The target is the putative HTH-type transcriptional regulator YxaF from bacteria.

Target sequence: MSDRHDVVPILAGVFRDHGFDGSSLAVISRCTGLGKGSLYHYFPRGKQEMAEAVLDDVELWFHHNVFEPLRHGDDAASTTHDMFEQTARYFRSNRLVCLFGAFTLGLERATFSSRVATHFTQWIEALTPVLQRLGHGDSAAELAEEIVAGIQGALVLARAFDDATRFDRVLARLEASAARVSAGVHA

Starting binder: MSLLEELREYLRENPGVSGDELERWFRERVKEHYRRYKEYHGDTSSNEAADRRVIDSLAAMKLRLLRQ

Predicted starting complex, target first:
Amino acid sequence: MSDRHDVVPILAGVFRDHGFDGSSLAVISRCTGLGKGSLYHYFPRGKQEMAEAVLDDVELWFHHNVFEPLRHGDDAASTTHDMFEQTARYFRSNRLVCLFGAFTLGLERATFSSRVATHFTQWIEALTPVLQRLGHGDSAAELAEEIVAGIQGALVLARAFDDATRFDRVLARLEASAARVSAGVHA
Amino acid sequence: MSLLEELREYLRENPGVSGDELERWFRERVKEHYRRYKEYHGDTSSNEAADRRVIDSLAAMKLRLLRQ
Repeated sequence: MSDRHDVVPILAGVFRDHGFDGSSLAVISRCTGLGKGSLYHYFPRGKQEMAEAVLDDVELWFHHNVFEPLRHGDDAASTTHDMFEQTARYFRSNRLVCLFGAFTLGLERATFSSRVATHFTQWIEALTPVLQRLGHGDSAAELAEEIVAGIQGALVLARAFDDATRFDRVLARLEASAARVSAGVHA
Repeated sequence: MSLLEELREYLRENPGVSGDELERWFRERVKEHYRRYKEYHGDTSSNEAADRRVIDSLAAMKLRLLRQ
């Protein structure tokens, strides 16, 4: 292990498996193969900086594959579909864990709260204009929030039932709700 | 070093830096992190306009977080 970029993906796995609070330096040292001195060389501020570096990579992925395509996609229907496809691909490749969701659950939740709120706000705000163009009008922002929340719920249910097909089915229902204008699940 | 820590360190070393200079400097840091990220993940794709939008969007987000 000769570069901090080699360590960050291993750390992401550790944080997905153990959460922030459960990822002791001993666990991190074992999983990375690096002693504490080497870890502090790459991450002088310790575990908090390790988590920040992991989130930097996740944020890069979401900006590239989700947020900017939503903001700049021409066709609203294909743009929406592509978002669901990329989201499914991402979480299936990442143990069905959203680190932004996970980092709100521990003793250190205040440390990450602004960053987590910004992540979900960006997703909702990027998706809303796309849903408006699909014909959802004034309901577009509420639907965007329901979709972003539903993706989190899908991850929770898939892990709770140990059933990845449940994640897929919930996402399909969420995509169907985006595609259904005026006949959605309005009350 | 995380991108937010790089920002904090730059501000400590350059306390009089203008907002425009800070943004230009930080955008280059985000660009470098993005390039290394793509290298690590084996992503050889290149679309300069799309890459620039990602870099600008992420840099703006991080600067807003710092100002909060």

All structures and outcomes here come from computation, not measurement, and may not reflect real binding.

## Variant 1

The binder's second helix takes two swaps: arginine 36 to alanine and tyrosine 37 to phenylalanine. Arg36 packs against target His5, and Tyr37 against target Asp57 and Leu60. Predicted binding improves, and both swaps enter the baseline, the best design so far. Ala36 only grazes His5, while Phe37 meets target Leu60, Trp61 and His64. Losing the hydroxyl may suit this largely nonpolar patch, although either swap could explain the gain.

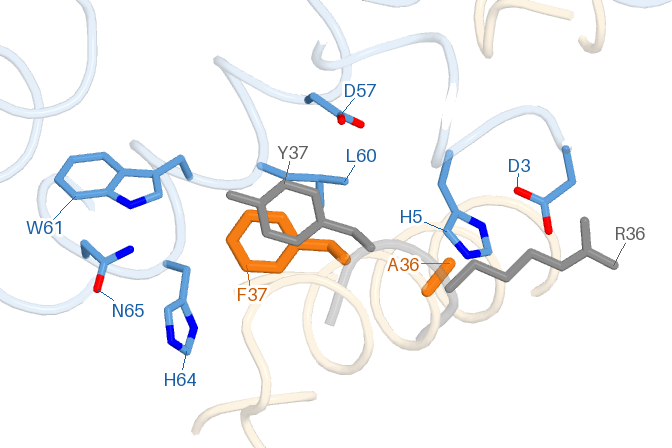
Tyrosine 37 to phenylalanine and arginine 36 to alanine near target His5, Leu60 and Trp61, with old side chains gray, new ones orange and target residues blue. Only one of the repeated predictions is pictured each time, with dashes for its possible hydrogen bonds; only those that persist from model to model count as bonds in the text.

## Variant 2

This variant changes leucine 4 to arginine in the first helix and lysine 62 to leucine in the third. Leu4 brushes target Arg115; Lys62 forms salt bridges with target Asp56 and Glu59 but lies near the like-charged Arg115. The binder is predicted to match the baseline, which is kept. Arg4 gains a salt bridge to target Glu52, perhaps offsetting those that Leu62 cannot make.

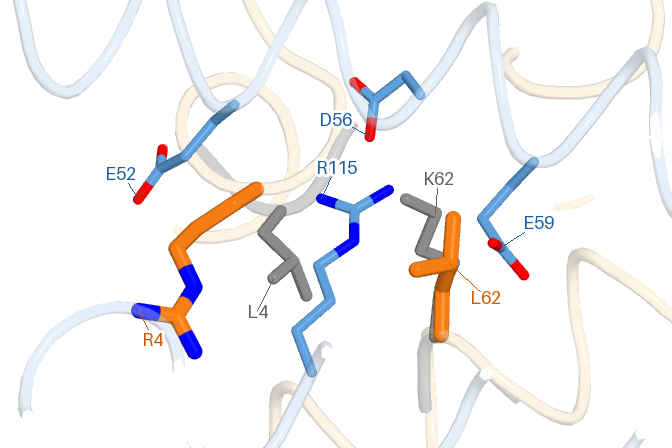
Lysine 62 to leucine and leucine 4 to arginine, with target Glu52, Asp56, Glu59 and Arg115.

## Variant 3

The third helix receives valine 54 to phenylalanine and methionine 61 to tyrosine. Val54 rests on target His63, His64 and Glu68, and Met61 on target Glu59, Thr118 and Gln122. Predicted affinity falls sharply, and no reliable pose emerges. One or both rings may be too bulky for these sites.

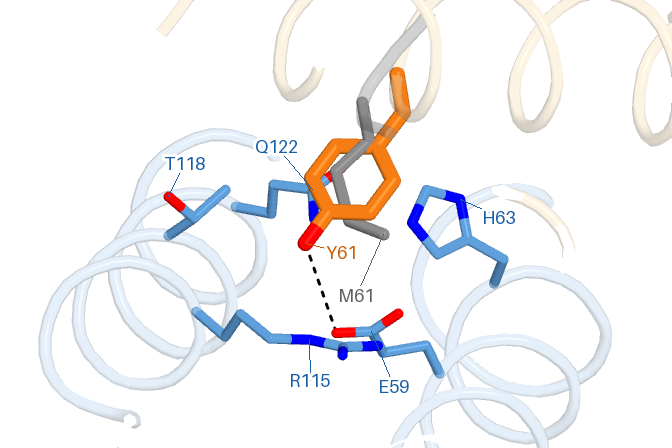
Methionine 61 to tyrosine, with target Glu59, Thr118 and Gln122.

## Variant 4

The swaps are glutamate 5 to arginine and tyrosine 34 to tryptophan. First-helix Glu5 pairs with target Arg45, while second-helix Tyr34 lies against target Leu60 and hydrogen-bonds to His64. The pair likely makes a much looser binder, whose placement is uncertain. Arg5 could repel Arg45, and tryptophan lacks the hydroxyl that probably reaches His64.

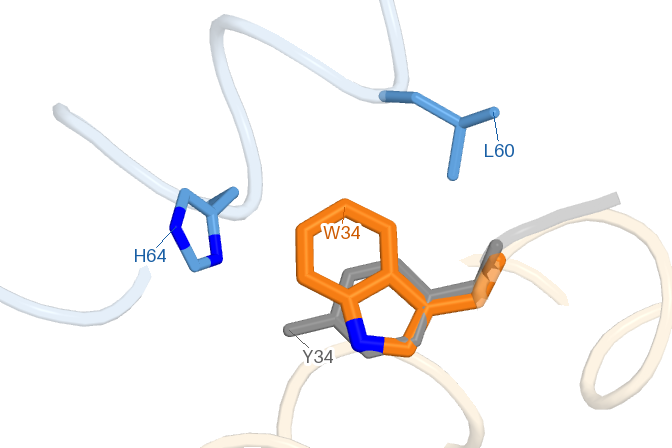
Tyrosine 34 to tryptophan, overlaid on the earlier pose beside target Leu60 and His64.

## Variant 5

Here the changes are methionine 1 to proline and alanine 36 to lysine. N-terminal Met1 makes backbone hydrogen bonds with target Arg4 and Tyr42 and touches Glu49; Ala36 skims target His5. Modelling suggests a large loss of affinity, with no dependable pose. Proline may distort the terminal backbone, though a lysine effect cannot be excluded.

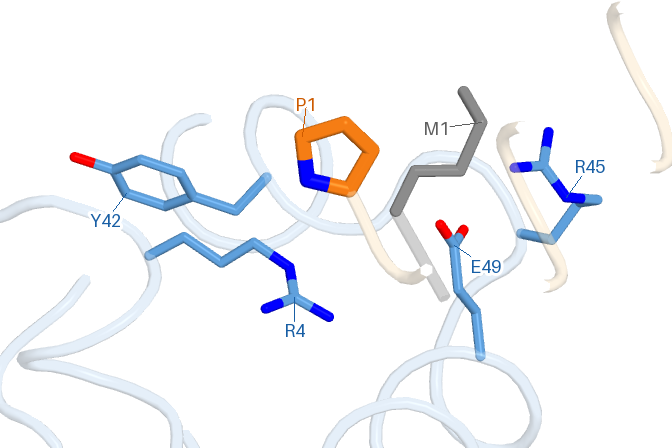
Methionine 1 to proline, overlaid on the earlier pose among target Arg4, Tyr42 and Glu49.

## Variant 6

Glutamate 5 to serine is combined with lysine 62 to leucine. The original residues form salt bridges, Glu5 with target Arg45 and Lys62 with target Asp56 and Glu59. The variant is expected to bind far worse and cannot be placed with confidence. Leu62 was tolerated alongside Arg4, so removing both sets of charge pairs without replacement may be the problem.

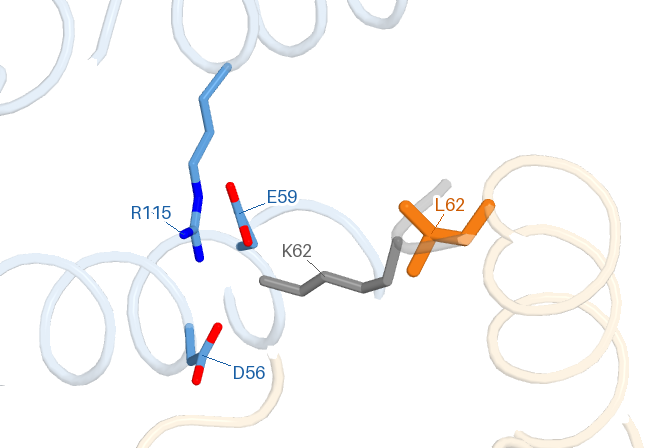
Lysine 62 to leucine, overlaid on the earlier pose near target Asp56, Glu59 and Arg115.

## Variant 7

This variant carries tyrosine 34 to glutamine and leucine 65 to glutamine. Tyr34 contacts target Leu60 and His64, and Leu65, late in the third helix, sits against target Ser114 and Arg115. Predicted binding is greatly reduced, and the pose is unresolved. The polar amides plausibly give up useful nonpolar packing.

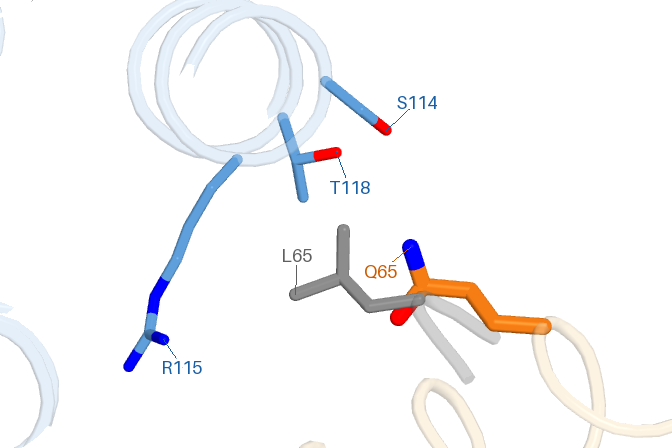
Leucine 65 to glutamine, overlaid on the earlier pose by target Ser114 and Arg115.

## Variant 8

Near the binder's C-terminus, the swaps are leucine 65 to glutamate and glutamine 68 to asparagine. Leu65 covers target Ser114 and Arg115, and Gln68 hydrogen-bonds to Ser114. In the prediction, the binder falls far short of the baseline and finds no trustworthy pose. Despite the nearby positive charge, glutamate may replace leucine's packing poorly, and asparagine may be too short to reach Ser114.

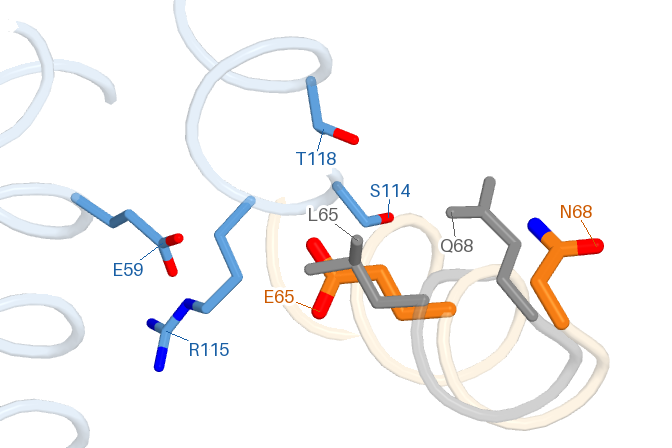
Leucine 65 to glutamate and glutamine 68 to asparagine, with target Ser114 and Arg115.

## Variant 9

Serine 2 to arginine accompanies histidine 33 to methionine. Ser2, in the N-terminal loop, hydrogen-bonds to target Glu49 and Glu52; second-helix His33 lightly touches target Arg4 and Leu60. Computed affinity drops steeply, leaving the complex ill defined. Arginine might crowd a site that suits serine, but the two effects are not separated.

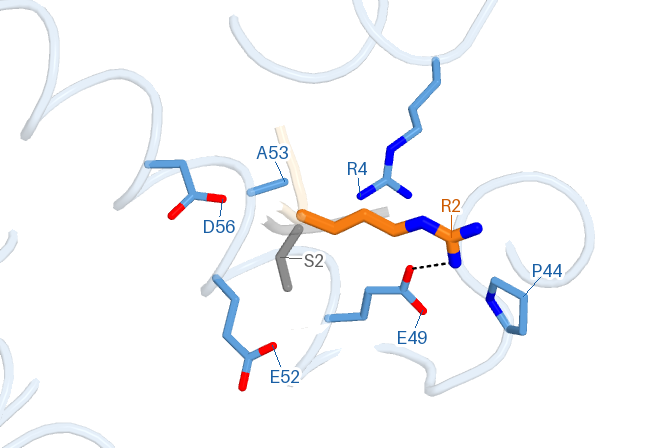
Serine 2 to arginine, with target Glu49, Glu52 and Asp56.

## Variant 10

The third helix takes serine 57 to glycine and leucine 65 to valine. Ser57 hydrogen-bonds to target His63, Glu68 and Arg71, while Leu65 meets target Ser114 and Arg115. The result is likely a far looser binder, with no convincing pose. Glycine removes the bonding hydroxyl, and both replacements favor helices less than the originals.

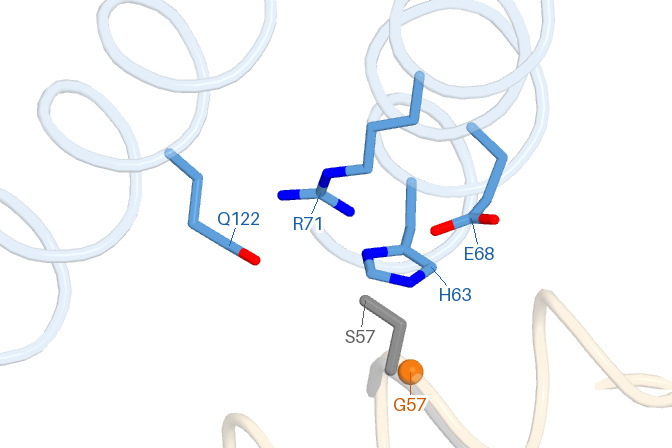
Serine 57 to glycine, with target His63, Glu68 and Arg71.

## Variant 11

The swaps are glutamate 5 to serine and leucine 58 to methionine. Glu5 pairs with target Arg45, and third-helix Leu58 packs against target Glu59, Leu60 and His63. Modelling suggests a gain in affinity, and this variant becomes the baseline. Ser5 hydrogen-bonds to target Arg45 and Glu52, while Met58 keeps leucine's contacts and adds Asp56. Binder Arg12 also no longer sits near the like-charged Arg45. Flexible methionine may fit the surface better, and serine avoids placing a negative charge near Glu52, but neither swap is tested alone.

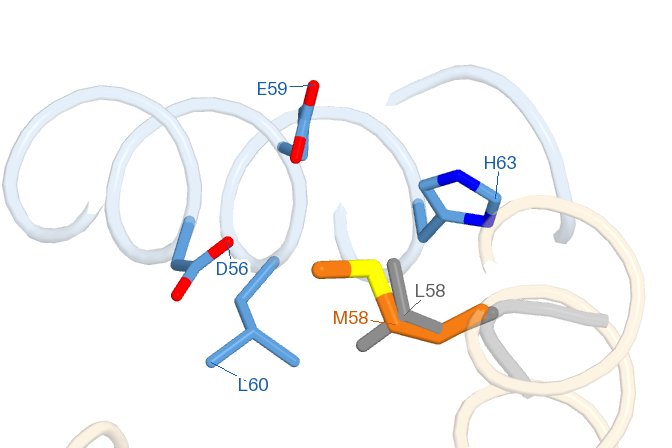
Leucine 58 to methionine, with target Asp56, Glu59, Leu60 and His63.

## Variant 12

The second helix receives tyrosine 34 to leucine and histidine 41 to asparagine. Tyr34 packs against target Leu60 and His64, hydrogen-bonding to the latter, and His41 grazes target Asp57. The variant is expected to bind worse. Leu34 retains only Leu60, Asn41 makes no lasting contact, and binder Asp43 loses its own hydrogen bond to His64. Weaker engagement of that histidine is a plausible cause.

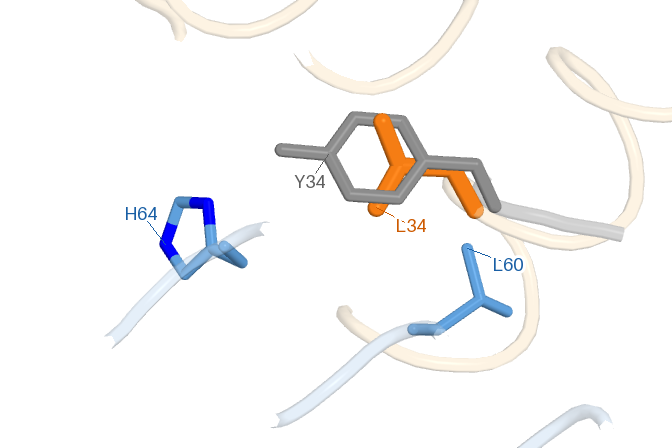
Tyrosine 34 to leucine, with target Leu60 and His64.

## Variant 13

Phenylalanine 37 to tyrosine is paired with valine 54 to tryptophan. Phe37 lies against target Asp57, Leu60 and Trp61, and Val54 against target His63, His64 and Glu68. Predicted binding is much reduced, without a settled pose. Tyr37 was compatible with the starting pose, so suspicion falls more on the large ring at 54.

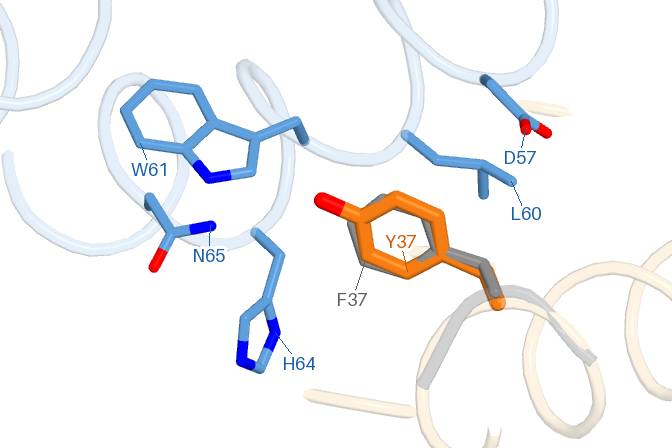
Phenylalanine 37 to tyrosine, with target Asp57, Leu60 and Trp61.

## Variant 14

Phenylalanine 37 to tyrosine now comes with serine 57 to leucine. Phe37 occupies the patch around target Leu60 and Trp61, and Ser57 hydrogen-bonds to target His63 and Glu68. The binder is predicted to underperform the baseline badly, and its position is unclear. Leucine cannot make serine's hydrogen bonds, and the restored hydroxyl at 37 may add to the cost.

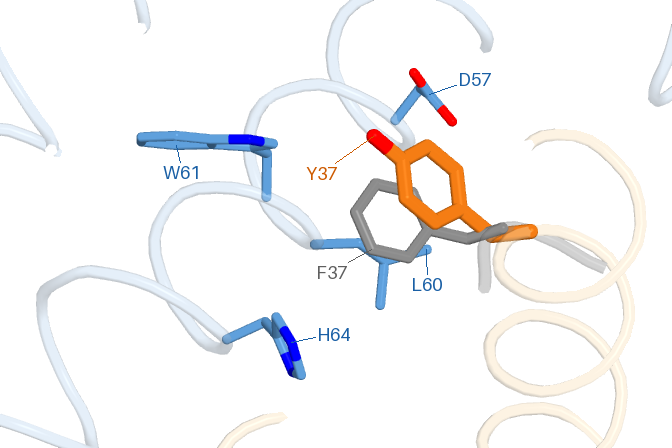
Phenylalanine 37 to tyrosine, overlaid on the earlier pose near target Asp57, Leu60 and Trp61.

## Variant 15

This variant has serine 2 to threonine and leucine 65 to tyrosine. Ser2 hydrogen-bonds to target Glu49 and Glu52, and Leu65 rests on target Ser114 and Arg115. Computed affinity is markedly down. Tyr65 keeps leucine's partners, but Thr2 packs against target Glu49, Glu52 and Ala53 without those hydrogen bonds, and binder Met1 loses its backbone bond to target Tyr42. Threonine's extra methyl may dislodge the N-terminus, though tyrosine could also contribute.

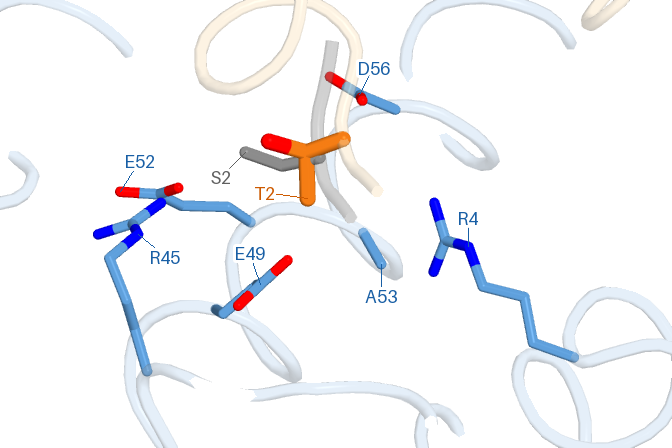
Serine 2 to threonine, with target Glu49, Glu52 and Ala53.

## Variant 16

The third-helix swaps are arginine 53 to asparagine and methionine 58 to tyrosine. Arg53 lies along target Glu68 and His72, and Met58 contacts target Asp56, Glu59, Leu60 and His63. Together they likely loosen binding greatly, and no credible pose is found. A rigid ring may not fit where leucine and methionine do, and asparagine lacks arginine's reach.

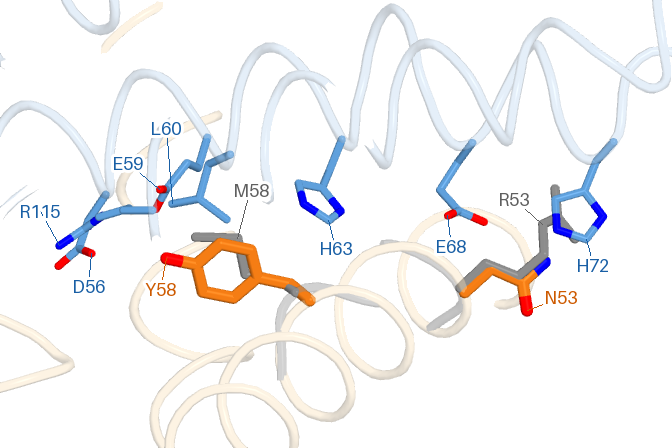
Methionine 58 to tyrosine and arginine 53 to asparagine, overlaid on the earlier pose with target Leu60, His63, Glu68 and His72.

## Variant 17

The changes are phenylalanine 37 to tryptophan and arginine 53 to alanine. Phe37 touches target Asp57, Leu60 and Trp61, and Arg53 touches target Glu68 and His72. Modelling suggests that much affinity is lost. The binder adopts a different pose, with Trp37 against target Leu25, Lys36, Leu39, Tyr40, Pro44 and Gly46 and hydrogen-bonded to the Phe43 backbone. Ala53 makes no stable contact. Tryptophan may be too large for the original patch, or losing Arg53 may release that pose.

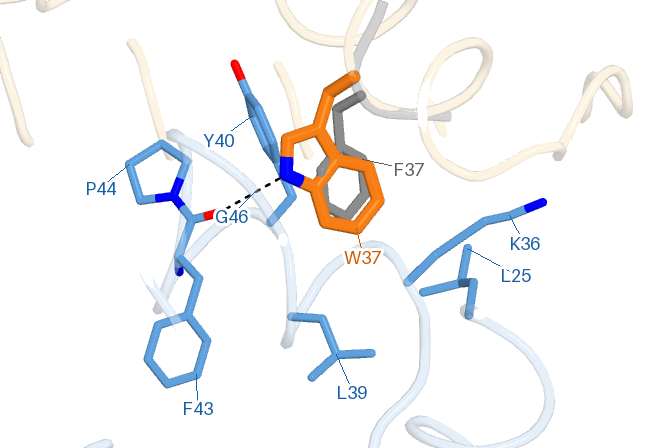
Phenylalanine 37 to tryptophan, with the old binder overlaid on the new pose near target Leu25, Leu39, Tyr40 and Phe43.

## Overall design and target preferences

The best design is variant 11, which carries glutamate 5 to serine, arginine 36 to alanine, tyrosine 37 to phenylalanine and leucine 58 to methionine. It is predicted to bind far better than the starting design, with a confidently modelled interface.

Final binder: MSLLSELREYLRENPGVSGDELERWFRERVKEHYRAFKEYHGDTSSNEAADRRVIDSMAAMKLRLLRQ

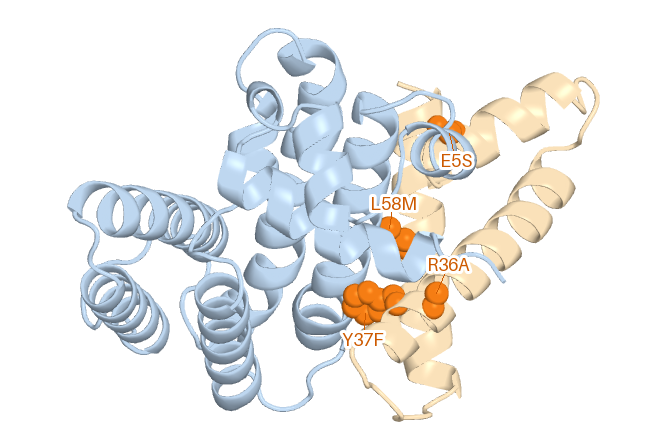
The final complex, with the target pale blue, the binder pale orange and side chains that differ from the start as orange spheres.

Because every variant contains two swaps, single-position preferences remain inferences. The predictions favor moderately sized nonpolar side chains along the target helix running from Asp56 to Glu68: binder Phe37 by target Leu60 and Trp61, a compact Val54, and flexible Met58 and Met61. Binder Leu65 extends this packing to target Ser114 and Arg115.

Around this core, they favor close-fitting polar groups. Binder Tyr34 bonds to target His64, Ser57 to His63 and Glu68, Ser2 to Glu49 and Glu52, and Ser5 to Arg45 and Glu52. A long Arg53 reaches target Glu68 and His72, and Lys62 pairs with target Asp56 and Glu59, although its loss is tolerated alongside a new salt bridge from binder position 4.

The predictions argue against aromatic rings at binder positions 54, 58 and 61, tryptophan at 37, replacing Tyr34, Ser57 or Leu65, and disturbing the hydrogen bonds of the first two residues.